# Editing a nanobody against an HTH hxlR-type protein

The target is an HTH hxlR-type domain-containing protein from Actinomycetes.

Target sequence: MTSPRTTPPRTRWDHSNEAECRSASRALEVVGQRWAPGVLLALARGAERFTEIAASVTGISARMLTVRLKQLQDAGLVERTVVPTTPVSVRYGLSPRGADLVVALQPIADYVQRWDDDAAAPD

Starting nanobody, numbered sequentially: EVQLLESGGGEVQPGGSLRLSCAASGFETLMQAESWYRQAPGKQREWVSTIDNETVFYYAESVKGRFTISRDNAKNTLYLQMSSLRAEDTAVYYCARSQMHERHASVEHWTVWGQGTLVTVKP

All structures and outcomes here are model predictions, not experimental measurements.

## Mutant 1

Problem: How does N53D, in the binder's CDR2, compare with the starting design, our first reference?

Solution: It is predicted to be neutral, so the reference stays. N53 only grazes target R80, whereas D53 forms a salt bridge with target K70. The cost of desolvating the charges may offset their attraction.

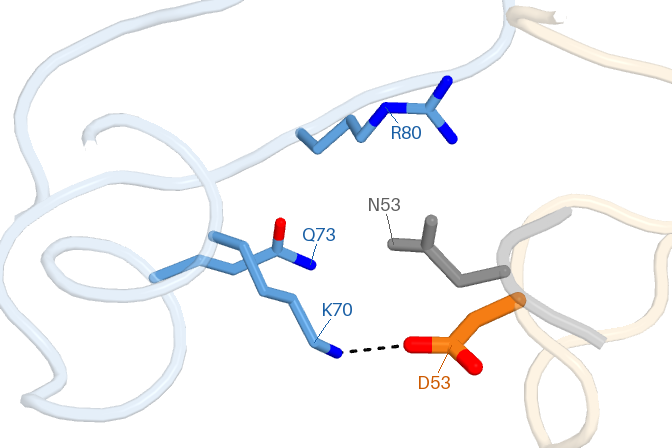
N53D near target K70, Q73 and R80, with the old side chain gray, the new one orange and target residues blue. Only one of the repeated predictions is pictured each time, with dashes for its possible hydrogen bonds; the discussion ignores those that don't recur across predictions.

## Mutant 2

Problem: What does L30D/Q32L/S98L/M100T do in CDR1 and CDR3?

Solution: The mutant ranks lower and has no reliable pose. In the reference, L30 lies against target helix residues A62 and R63, and M100 against target F50. Shorter, polar replacements may serve these spots poorly.

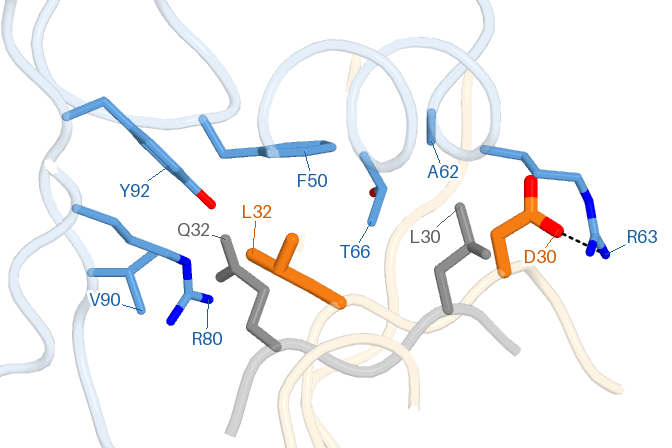
Q32L and L30D beside target F50, A62, R63, R80 and V90.

## Mutant 3

Problem: S35L/D52E/V107I/T111I enlarges side chains in all three CDRs. What follows?

Solution: The modelled interaction gets weaker. The reference pairs D52 with target R80, fits V107 against target F50, T51 and A54, and rests T111 on target P87. Extra bulk may crowd these sites, though the new geometry is uncertain.

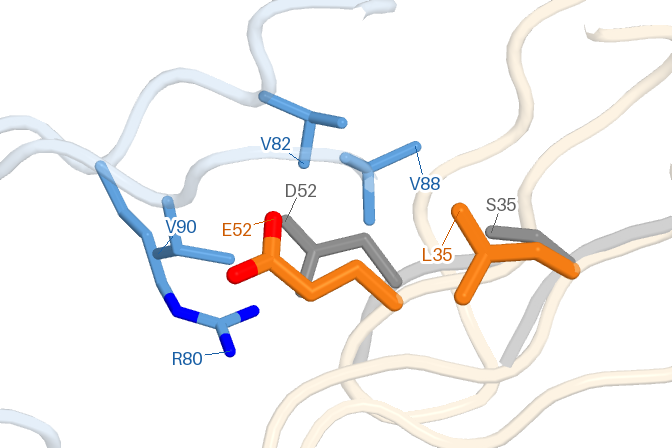
D52E and S35L, overlaid on the reference pose, near target R80, V82 and V88.

## Mutant 4

Problem: Where does L30D/Y58S/E102L/H109Q rank?

Solution: Lower, with no dependable placement. It removes the Y58 ring that covers target V82 and puts leucine where E102 meets target S61 and A62. Binder position 30 again trades a hydrophobic side chain for a charge. Any of these could contribute.

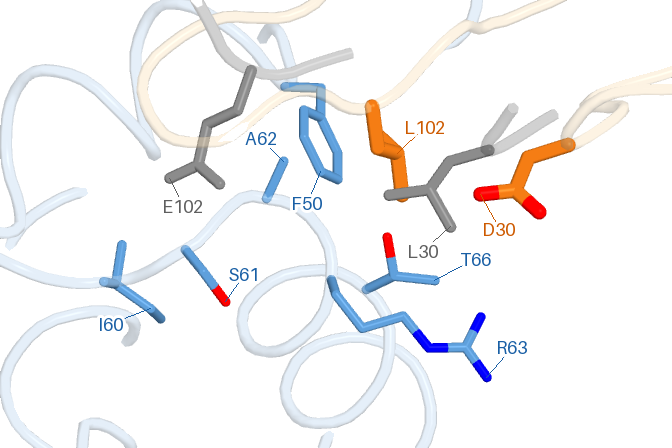
L30D and E102L around target S61, A62 and R63.

## Mutant 5

Problem: How does D52N/Y58D/S98F/M100L, spanning CDR2 and CDR3, fare?

Solution: It is a poorer predicted binder. Asparagine resembles D52 in shape but lacks the charge for its salt bridge to target R80, and aspartate at binder position 58 seems ill suited to nonpolar target V82. Without a trustworthy pose, both explanations are inferences.

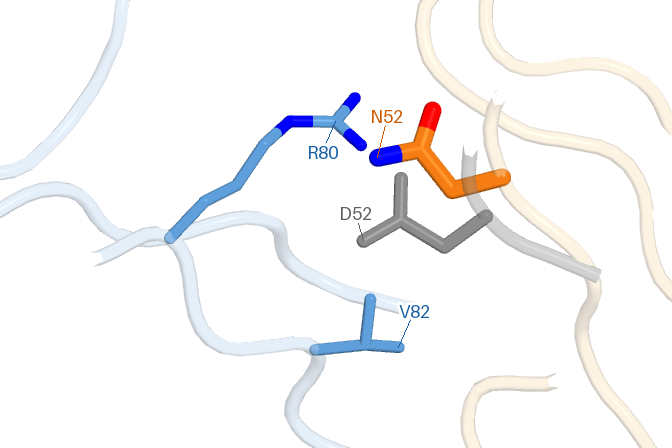
D52N, placed on the reference pose, beside target R80 and V82.

## Mutant 6

Problem: What is the effect of L30D/N53D/M100T/A105R?

Solution: The set is predicted to be deleterious, and its pose is unresolved. N53D is neutral alone and binder A105 has no stable target contact, so suspicion falls on the edits facing target A62, R63 and F50: L30D and M100T, both shared with mutant 2.

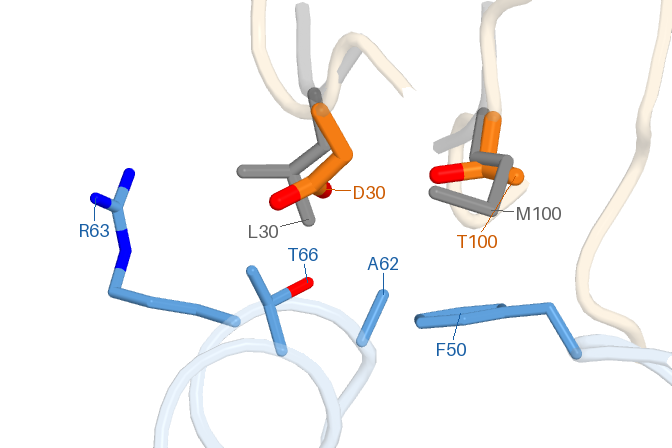
L30D and M100T with target F50, A62 and R63.

## Mutant 7

Problem: How does the modelled interaction respond to S35P/T50E/Y58R/E102R?

Solution: It weakens. Binder T50 and Y58 both touch target V82, so the edits may surround a hydrophobic strand residue with charges. E102R also reverses the charge beside target S61 and A62. No clear pose emerges to separate these possibilities.

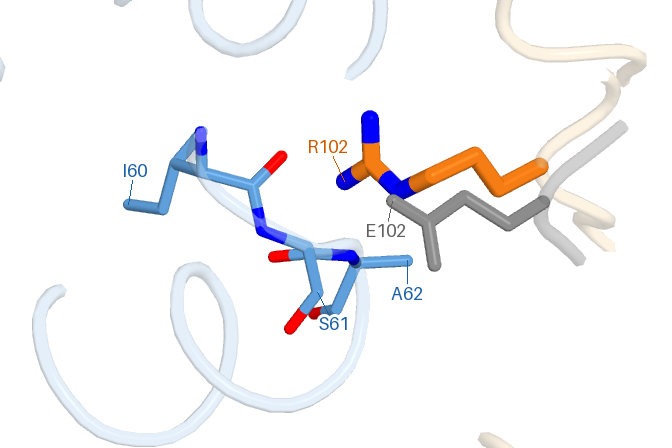
E102R, superimposed on the reference pose, near target I60, S61 and A62.

## Mutant 8

Problem: What does M100V alone do in CDR3?

Solution: It is predicted to be beneficial, and this mutant becomes the reference. Like methionine, valine contacts target F50, perhaps with less flexibility to lose. Binder Q32 also shifts its packing from target V90 to F50, while binder Y37 loses contact with target P87.

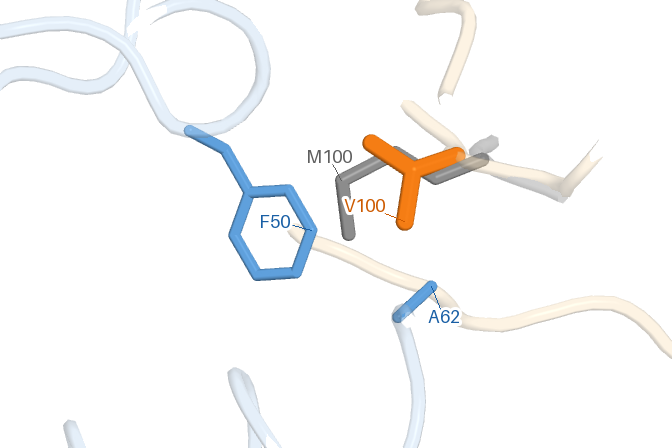
M100V next to target F50 and A62.

## Mutant 9

Problem: With V100 in place, where does A33S/T50V/D52E/V107I rank?

Solution: Far lower, with no reliable pose. As in mutant 3, it lengthens D52, the partner of target R80, and V107, now nestled against target F50, A54 and A62. These sites may have little spare room, but neither edit is tested alone.

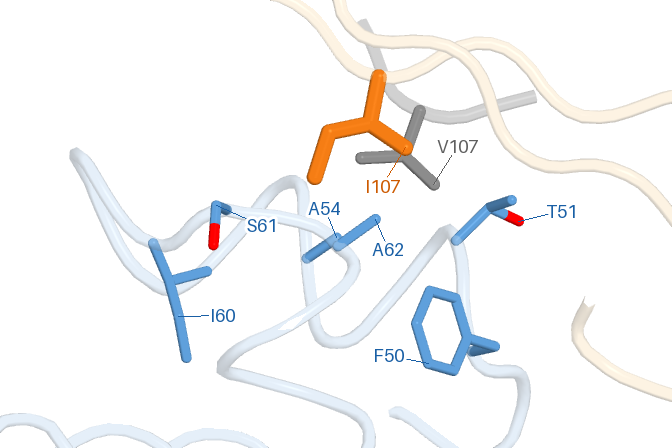
V107I among target F50, T51, A54 and A62.

## Mutant 10

Problem: What comes of shortening a CDR2 acid with E54D?

Solution: The ranking is essentially unchanged, and the edit is not kept. Neither side chain holds a steady contact with the target, which probably explains the indifference.

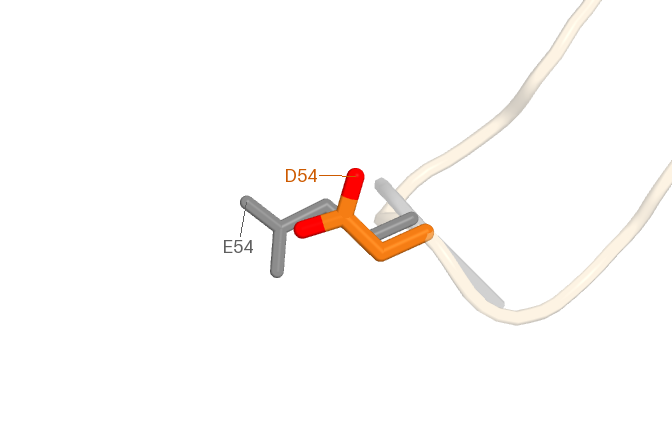
E54D, with no target residue close enough to draw.

## Mutant 11

Problem: How does Q32L/E54D/Y58N/R103S compare with the reference?

Solution: It ranks higher, and all four edits carry forward. L32 gives up glutamine's hydrogen bond to target Y92 but keeps the backbone bond to target R80 and offers target F50 a fully nonpolar partner. D54 now forms a salt bridge with target K70.

Binder positions 58 and 52 lose contact with target V82, which binder F57 picks up, while position 103 remains unengaged. No single edit can take the credit, and Q32L also appears in the lower-ranking mutant 2.

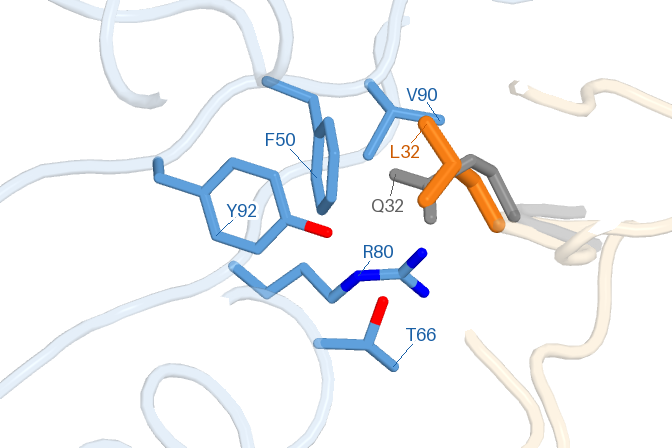
Q32L amid target F50, R80, V90 and Y92.

## Mutant 12

Problem: What happens with L30H/L32P/S35A/H109L?

Solution: The modelled interaction gets much weaker, and the binder cannot be placed with confidence. Proline restricts the backbone and lacks an amide hydrogen, so it could disrupt position 32's bond to target R80. Histidine may also fit target A62 and R63 less well than L30.

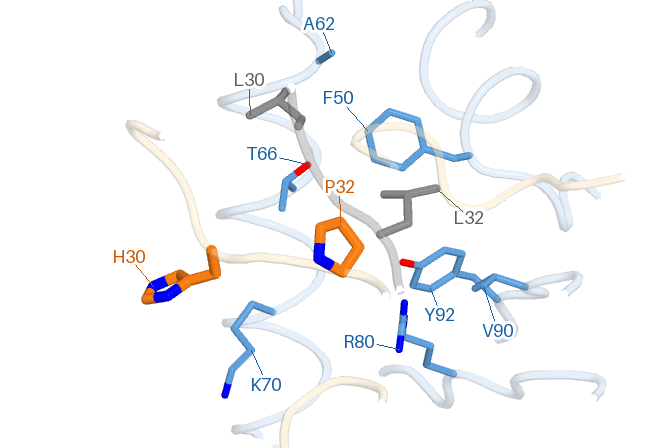
L32P and L30H near target F50, A62 and R80.

## Mutant 13

Problem: How does L30T/L32I/S35G/T50S, in CDR1 and CDR2, fare?

Solution: It is a far poorer predicted binder, with an uncertain pose. Isoleucine branches closer to the backbone than L32 and may meet target F50 awkwardly. The smaller residues at binder positions 30 and 50 also offer less surface to target A62, R63 and V82.

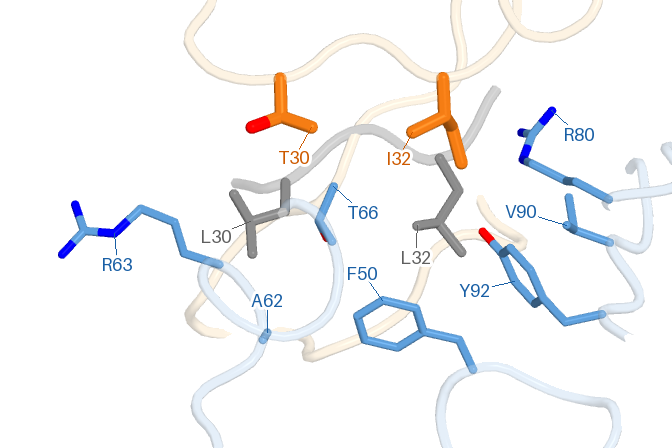
L32I and L30T alongside target F50, A62, R63 and R80.

## Mutant 14

Problem: What does the single CDR1 edit L32V do?

Solution: It is predicted to be strongly deleterious. V32 retains the backbone hydrogen bond to target R80 but settles against target V90 instead of F50. This isolated edit suggests that hydrophobicity is not enough, and that leucine's reach toward the aromatic ring matters in this design.

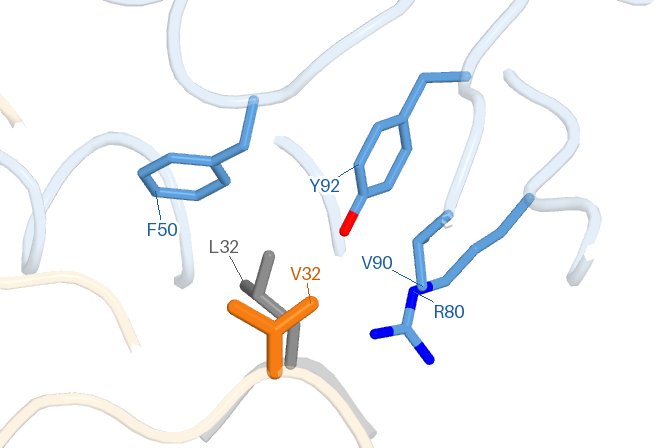
L32V with target F50, R80, V90 and Y92.

## Mutant 15

Problem: Where does L32K/S35F/T55N/E102D rank?

Solution: Much lower, and no convincing pose emerges. Lysine would bring a charge to the spot where L32 meets target F50, while phenylalanine may be too large where S35 skims target V88.

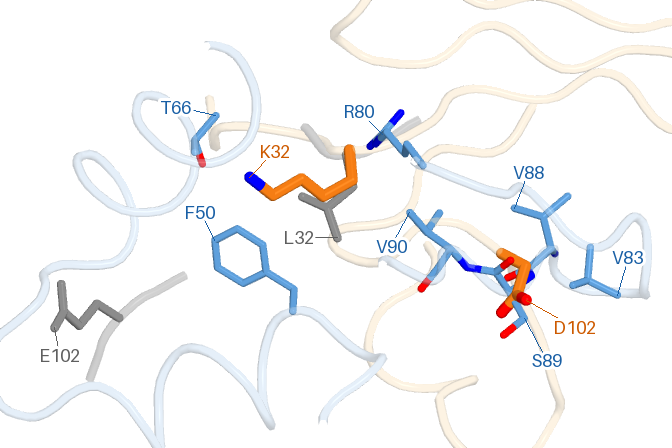
L32K and E102D, laid onto the reference pose, with target F50, R80, V88 and V90.

## Mutant 16

Problem: What is the effect of N58Y/S98L/E102D/H109E, in CDR2 and CDR3?

Solution: The mutant is a better predicted binder and becomes the reference. Y58 returns to target V82, taking over from binder F57. L98 packs against target V90, which serine only brushes, and E109 replaces histidine's glancing contact with target T51 by a salt bridge to target R49.

D102 preserves glutamate's contacts with target S61 and A62, including a hydrogen bond to the A62 backbone. The added packing and charge pairing plausibly explain the gain, though the edits are not separated.

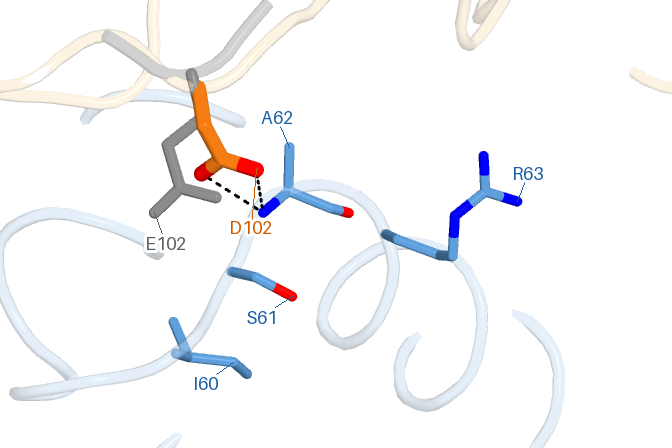
E102D beside target I60, S61, A62 and R63.

## What the predictions favor

Mutant 16 is the best design overall, carrying Q32L/E54D/S98L/M100V/E102D/R103S/H109E. It ranks far higher than the start, and its interface is predicted with moderate confidence.

Final sequence: EVQLLESGGGEVQPGGSLRLSCAASGFETLMLAESWYRQAPGKQREWVSTIDNDTVFYYAESVKGRFTISRDNAKNTLYLQMSSLRAEDTAVYYCARLQVHDSHASVEEWTVWGQGTLVTVKP

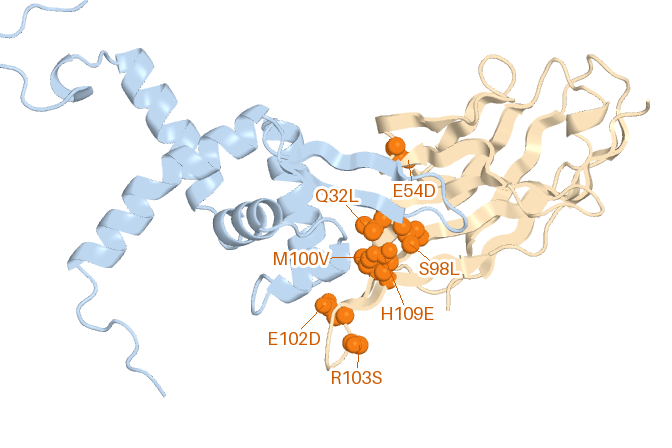
The final complex, with the target pale blue, the binder pale orange and side chains that differ from the start as orange spheres.

The predictions favor closely fitted aliphatic side chains around target F50, supplied by binder L32, V100 and V107. Single edits give the clearest evidence: leucine outranks valine at 32, and valine outranks methionine at 100.

Further packing comes from binder L30 on target A62 and R63, binder T50 and Y58 on target V82, and binder L98 on target V90. The favored design pairs acids at 52 and 109 with target R80 and R49, respectively. Target R80 also hydrogen-bonds with binder N53 and the backbone at 32, while either acid at 102 can bond to the target A62 backbone. The unedited framework residues Y37, W47 and W113, with T111 of CDR3, hold the target's P84–V88 loop.

Above all, the predictions disfavor shortening L32 to valine. More tentatively, because these edits come only in groups, they argue against proline, isoleucine or lysine at binder position 32, polar residues at 30, charges facing target V82, enlarging V107, and replacing the binder's S35 or D52.